Fitting a Minibinder to Bacterial Thioredoxin

How can a helical protein grip a surface made largely of prolines, a tryptophan and stretches of loop backbone? Nonpolar rings need covering, yet backbone groups buried alongside them need hydrogen-bond partners to replace water. This site on bacterial thioredoxin poses that problem for a 93-residue minibinder. Every structure and binding verdict here comes from computation rather than experiment.

The target sequence: MATVEITDATFEKTVSNNGIVLVDFWATWCPPCKMFGPVFEASSDKNDDIVHAKIDTDANPGISAAAQVTSIPTLMAFRDGVLVFRQAGALPAKGLAEVVEAVRGLDMEAVKKDLAAQQN

The starting binder: MSKFFKELLEEFKKIVRYAVEKGEDPSILRKIFKIVYLLGKKKGYSVEEKMELINFFYINLYDEVFENKKFAKYLLKVYGDFNELLYKEKKAQ

The predicted pose of the binder on its target:
Amino acid sequence: MATVEITDATFEKTVSNNGIVLVDFWATWCPPCKMFGPVFEASSDKNDDIVHAKIDTDANPGISAAAQVTSIPTLMAFRDGVLVFRQAGALPAKGLAEVVEAVRGLDMEAVKKDLAAQQN
Amino acid sequence: MSKFFKELLEEFKKIVRYAVEKGEDPSILRKIFKIVYLLGKKKGYSVEEKMELINFFYINLYDEVFENKKFAKYLLKVYGDFNELLYKEKKAQ
């Protein structure tokens, strides 16, 4: 399955309307982003139940600023609309596979309880 | 990637492998990346070329530390710090 491009306008609905969404924040001038792209695409082929979204940070400064992206590439994972993982820098394939397995294994009731507790 | 940096990587792999095996402090990783960054700067590399250089060392050292959680966590931290530094350099242009 190919990756999908998202924008400032489509980001929220993409992460909210799907179970697990991985987001690759990237830019065309960024060499490690070019190295990570094939790793991310291969992950989308192995995990067709997970949305693999890419967002060009130069073209879409709104969500990149709101998400406080201060380096690229940055990988984010959303599950049930909740940001559950972020990592600055390109991951090798085995590092990305570990992230996927970790996100699949989350107890989302516990995660949501922990996030509510942090607000206090 | 230049022959100089490829040979330097092989020497740093040996240093990192030894440090992992002996349970030494992972702070050597920050020293390694600082050296790599400064060498790229001294050679007049662009932001993009310095990012490529930092990434080259990160990827090739990842396999040396992957099985050691302490070293792996610290490598990701150091890589992220230098990647962020370079991102800021790019935005200042």
């Amino acid at each position: 399955m190919a990756t999908v491009e998202i924008t400032d306008a489509t980001f929220e609905k993409t992460v909210s309307n799907n179970g697990i969404v991985l987001v690759d924040f990237w830019a065309t001038w960024c060499p490690p982003c070019k190295m990570f792209g094939p790793v991310f695409e291969a992950s989308s082929d192995k995990n067709d139940d997970i949305v693999h979204a890419k967002i060009d940070t130069d073209a879409n400064p709104g969500i990149s600023a709101a998400a406080q992206v201060t380096s690229i590439p940055t990988l984010m994972a959303f599950r049930d609309g909740v940001l559950v993982f972020r990592q600055a820098g390109a991951l090798p394939a085995k590092g990305l596979a570990e992230v996927v397995e970790a996100v699949r294994g989350l107890d989302m009731e516990a995660v949501k309880k922990d996030l509510a507790a942090q607000q206090n | 990637m230049s022959k100089f940096f490829k040979e330097l990587l092989e020497e740093f792999k040996k240093i990192v492998r030894y440090a992992v095996e002996k349970g030494e402090d992972p702070s050597i990783l920050r020293k390694i990346f600082k050296i790599v960054y400064l060498l790229g700067k001294k050679k007049g590399y662009s932001v993009e070329e310095k990012m490529e250089l930092i990434n080259f060392f990160y990827i090739n050292l990842y396999d040396e530390v992957f099985e050691n959680k302490k070293f792996a966590k610290y490598l990701l931290k150091v890589y992220g710090d230098f990647n962020e530094l370079l991102y800021k350099e790019k935005k200042a242009q």

The binder's helix 3 runs from target W29, P31 and P32 to target P92 and K94, while helix 4 meets the loops around target I72 and A90. Below, residues belong to the binder unless marked as the target's. Each mutant is made from, and compared with, the best design so far, called the parent sequence.

Is the R30K, D81E mutant an improvement over the parent sequence for binding thioredoxin?

Prediction: No, it's on par, and the parent stays. Both changes preserve charge, in helices 2 and 4 respectively, and neither position has a steady hold on the target before or after.

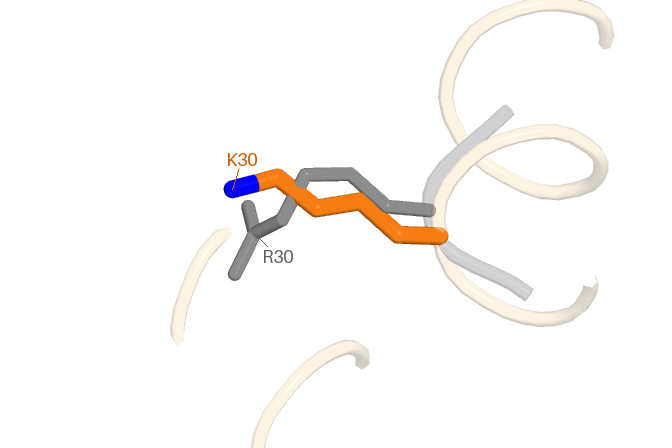
R30K, with no target residue near enough to draw; close-ups show old side chains in gray, new ones in orange and target residues in blue. Each close-up shows one of several predicted models, with close polar atoms joined by dashes; the text counts only contacts that most of the models share.

Do Y62R and F66H compromise recognition of the target?

Prediction: Yes, severely. In the parent's helix 3, Y62 lies against target P92 and K94, and F66 against target K94 and E98. The mutant cannot be placed reliably on thioredoxin. Trading two large rings for more polar groups may cost nonpolar cover, though either change could be responsible.

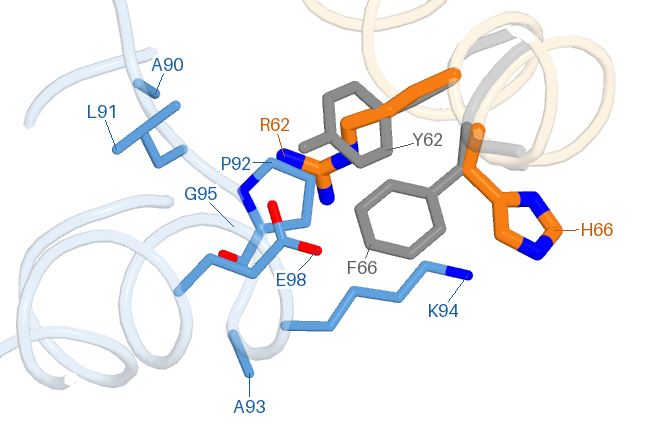
Y62R and F66H laid onto the parent's pose, near target P92, K94 and E98.

Does the N55L, K90L mutant weaken or strengthen association with the target?

Prediction: It weakens it greatly. N55 in helix 3 rests on target P32, and K90 in helix 4 on target W29. Leucine might seem a natural partner for either ring, but no dependable bound structure emerges to explain the loss.

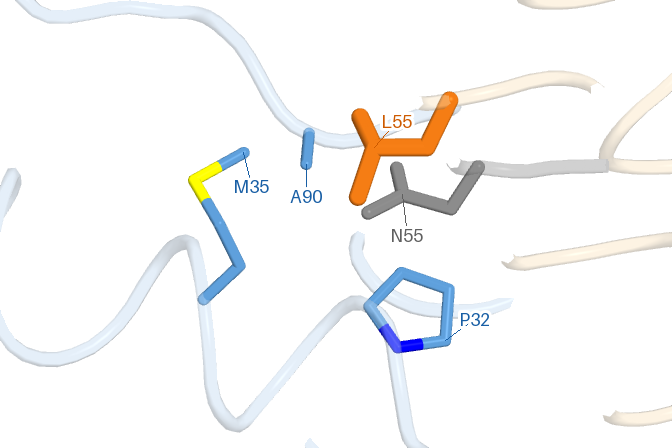
N55L beside target P32, M35 and A90.

Is the E48Y, D63Q mutant a better binder than the parent sequence?

Prediction: No, it's a long step backward. E48, early in helix 3, touches target W29 and P31, while D63 forms a salt bridge with target K94. Neutral glutamine cannot keep that charge pair, a plausible cost, but the mutant's placement is uncertain and tyrosine may contribute.

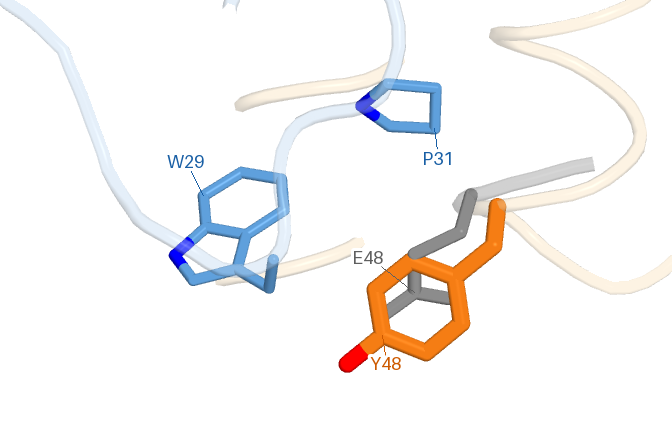
E48Y beside target W29 and P31.

Does combining M51Q with F66Y compromise recognition?

Prediction: Yes, badly. M51 in helix 3 sits against target W29 and P32, and F66 against target K94 and E98. Both changes add polarity at packing positions, which may make burial costlier, although the new contacts cannot be established.

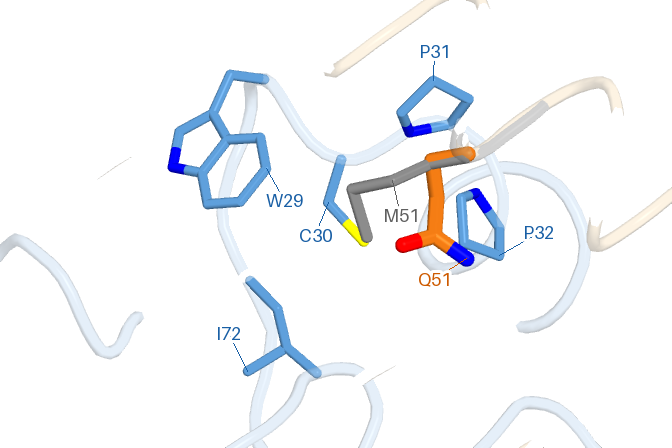
M51Q overlaid on the parent's pose, among target W29, P31, P32 and I72.

Do M51Y and N83Q weaken or strengthen the association?

Prediction: They weaken it. Y51 keeps methionine's partners, reaches target P31 and hydrogen bonds to the backbone of target I72. However, N83 in helix 4 has its own bond to that backbone, and the longer Q83 merely grazes the area. E48 also loses target P31, and Y58 its packing against target A90. New contacts can evidently be outweighed.

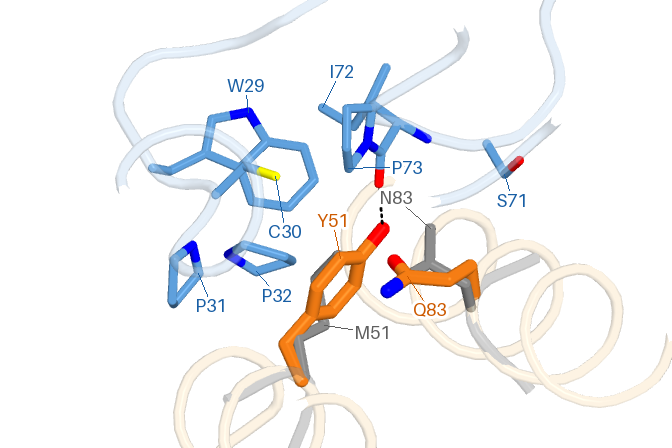
M51Y and N83Q near target W29, P32, S71 and I72.

Is the E48L, L85K mutant an improvement for binding the target?

Prediction: Yes, and it becomes the parent sequence. L48 touches target W29 and P31 just as glutamate does, while position 85 in helix 4 makes no lasting contact either way. A nonpolar side chain probably suits those rings better than a carboxylate, though the two changes are not tested apart.

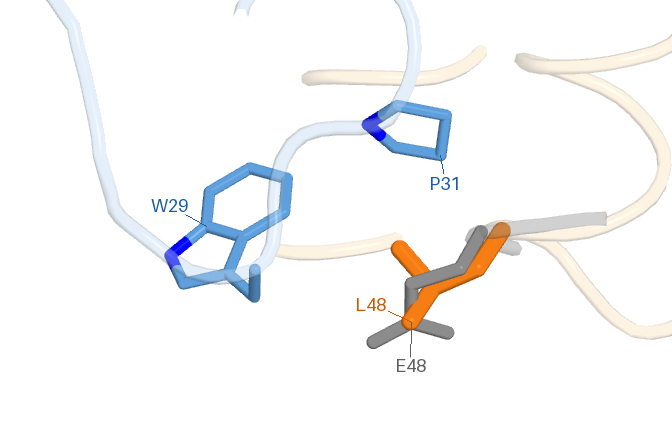
E48L next to target W29 and P31.

Do Y79V and K90L compromise recognition of thioredoxin?

Prediction: Yes, severely. Y79 in helix 4 covers target G89 and A90 and hydrogen bonds to the latter's backbone, while K90 leans on target W29. Valine lacks tyrosine's reach and hydroxyl. Still, the mutant has no trustworthy bound arrangement, and K90L is common to this loss and an earlier one.

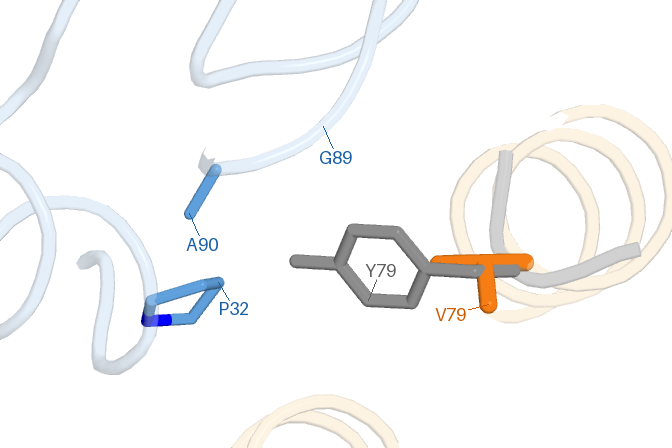
Y79V with target P32, G89 and A90.

Does the M51W, A72K mutant loosen or tighten the association?

Prediction: It tightens it, and both changes carry forward. In the parent, M51 touches target W29, P31 and P32; the broad indole of W51 extends that cover to target C30. In helix 4, K72 forms a salt bridge with target E98, where alanine has no steady partner. Either gain may help, and the pair prevails although L48 leaves target W29 and E84 lets go of target T70.

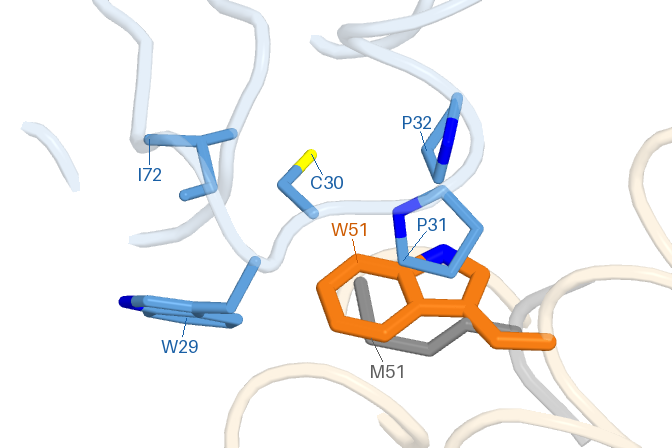
M51W among target W29, C30, P31 and P32.

Does the G40A, N55T mutant improve on the parent's binding?

Prediction: Yes, and it is the new parent sequence. Position 40 in helix 2 stays off the target, and T55 rests on target P32 as asparagine does, so the contacts don't explain the gain. Alanine may steady its helix, or threonine's methyl group may suit the proline.

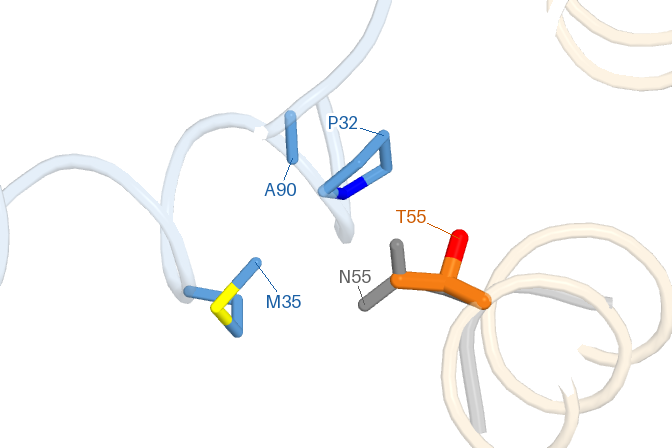
N55T near target P32, M35 and A90.

Do D63Y and Y87V compromise recognition?

Prediction: Yes, heavily. Y63 lies against target P92 and K94 but gives up the salt bridge. Y87 in helix 4 spans target W29, T70, S71 and I72, and valine holds none of them. Smaller contacts shift elsewhere, including a new hydrogen bond from N83 to target S71, but apparently cannot compensate.

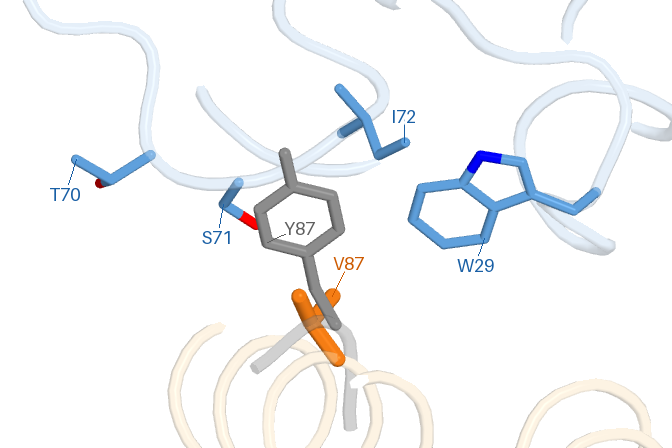
Y87V with target W29, T70, S71 and I72.

Does the K72V, K91T mutant weaken or strengthen the association?

Prediction: It weakens it. V72 loses the salt bridge to target E98, whereas T91, near the end of helix 4, still meets target W29 as lysine does. The missing charge pair is the likelier cause, though it is not isolated.

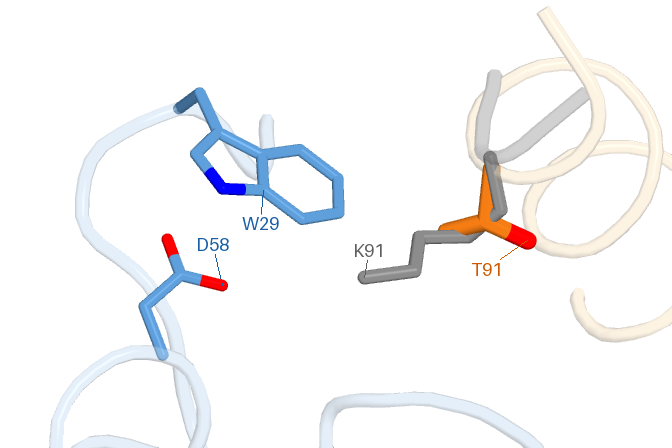
K91T beside target W29 and D58.

Is the Y62T, K90F mutant an improvement for binding thioredoxin?

Prediction: No, it's a major step backward. Position 62 still touches target P92, and position 90 target W29, so the partners alone offer no explanation. Threonine may cover the proline less fully, or phenylalanine may be a poor substitute for flexible, charged lysine.

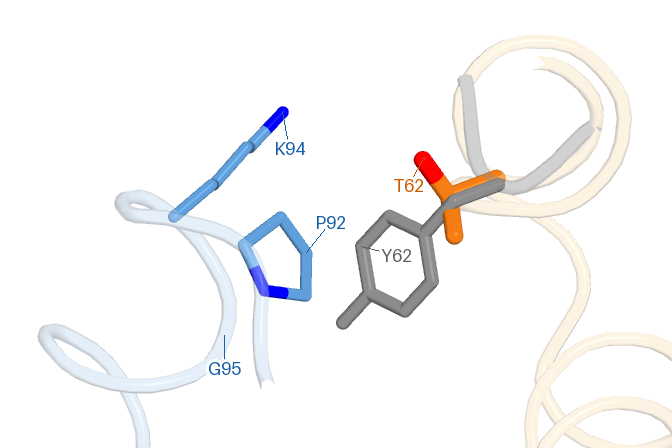
Y62T near target P92, K94 and G95.

Does pairing F66Q with N83W compromise recognition?

Prediction: Yes, severely. The changes remove the ring lying on target K94 and E98 and the small amide bonded to the backbone of target I72. Tryptophan may crowd that spot, but without a reliable model of the complex this remains conjecture.

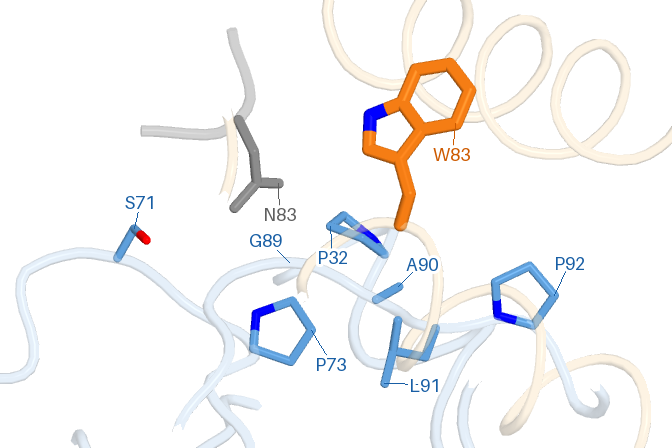
N83W superimposed on the parent's pose, near target P32, S71, P73 and A90.

Do K50M and W51Y weaken or strengthen the association?

Prediction: They weaken it greatly. Position 50 in helix 3 has no stable target contact in either form. Y51 gives up target C30 and again bonds to the backbone of target I72. Elsewhere, E84 leaves target S71, K91 trades target W29 for a salt bridge with target D58, and L48 regains target W29. Tryptophan's breadth seems worth more than the added bonds, although K50M could affect the fold.

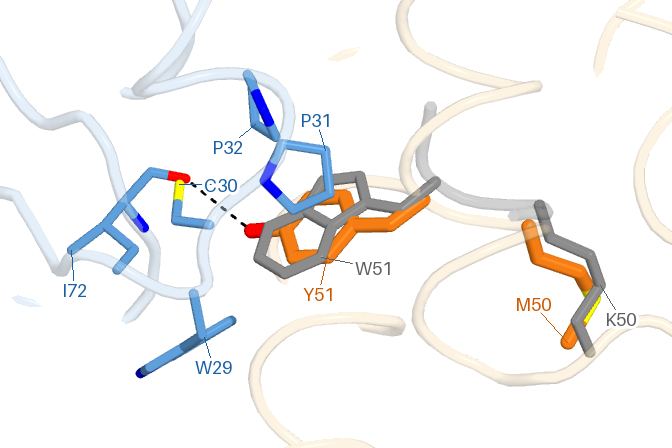
W51Y and K50M with target W29, C30, P31, P32 and I72.

Is the E21K, Y74E mutant a better binder than its parent?

Prediction: No, it's about level, and neither change is kept. These positions, in helices 1 and 4, stay out of the interface, which probably explains why altering their charge matters so little.

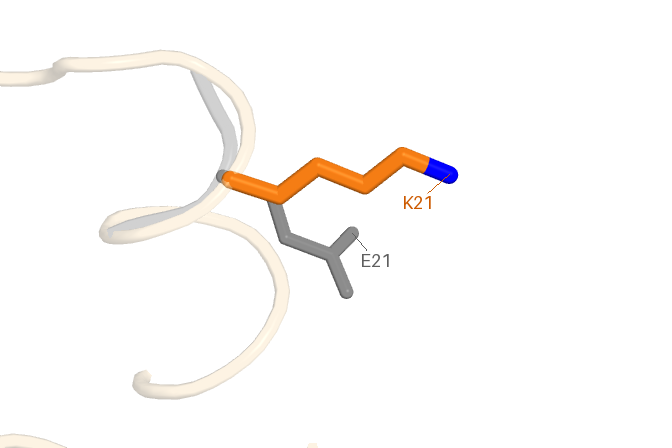
E21K, with no target residue close enough to show.

Do Y58L and E84R compromise recognition of the target?

Prediction: No, recognition is essentially unaffected, and the parent stays. Y58 in helix 3 bonds to the backbone of target A90 and rests on target P92, while leucine only brushes them. R84 likewise skims target S71, which E84 lies against. Meanwhile Y79 gains packing and a backbone hydrogen bond at target A90, and Y62 reaches target G95, perhaps offsetting the losses.

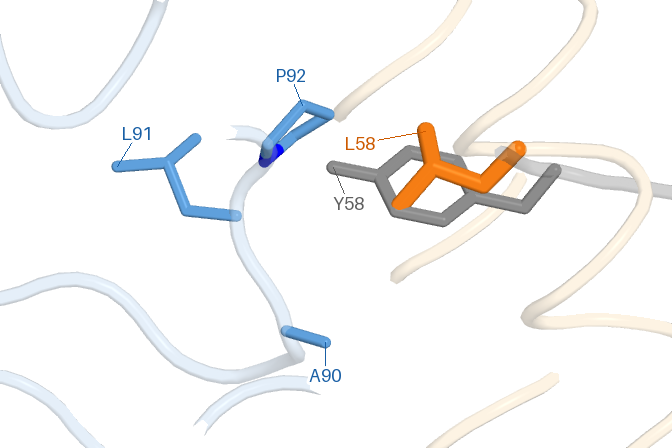
Y58L beside target A90, L91 and P92.

Does the Y79I, K90F mutant weaken or strengthen the association?

Prediction: It weakens it. I79 loses tyrosine's contact with target G89, while F90 remains on target W29. W51 also slips from target C30, E84 from target S71, and N83 from its bond with target I72, suggesting a disturbance that spreads across the interface.

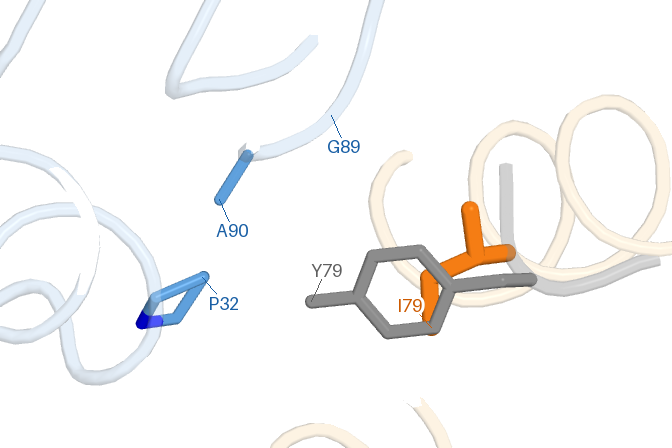
Y79I near target P32, G89 and A90.

The best design overall carries G40A, E48L, M51W, N55T, A72K and L85K. Its interface is modelled with confidence, and it is predicted to bind far better than the start.

Its sequence: MSKFFKELLEEFKKIVRYAVEKGEDPSILRKIFKIVYLLAKKKGYSVLEKWELITFFYINLYDEVFENKKFKKYLLKVYGDFNEKLYKEKKAQ

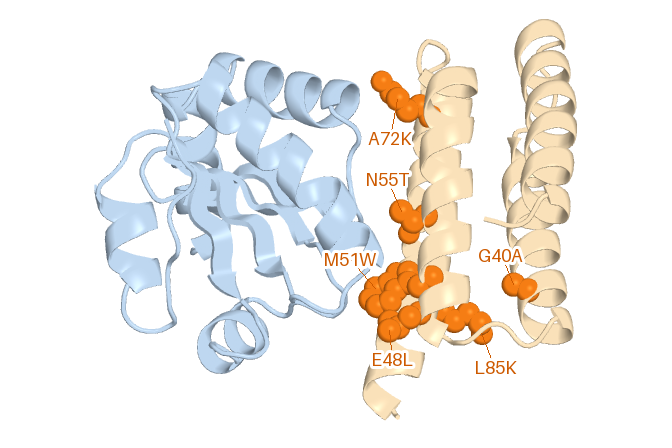
The final complex, with thioredoxin in pale blue, the binder in pale orange and side chains that differ from the start as orange spheres.

What does this target want? Because the changes come in pairs, each single-position lesson is an inference. Over target W29 through P32, the predictions favor broad nonpolar cover from tryptophan at binder position 51, with leucine at 48 and compact threonine at 55. They favor aromatic rings elsewhere too: Y62 on target P92, F66 across target K94 and E98, Y79 on target G89, and Y87 between target W29 and the neighboring loop.

Among polar groups, the predictions favor the short amide of N83 at the backbone of target I72, and complementary charges, with D63 facing target K94 and K72 facing target E98. Lysine is the safer choice at 90, since every mutant replacing it fares worse, while 58 and 84 appear more forgiving. The predictions argue against shrinking the key rings, enlarging position 83, removing those salt bridges, or assuming that an extra hydrogen bond will repay lost packing.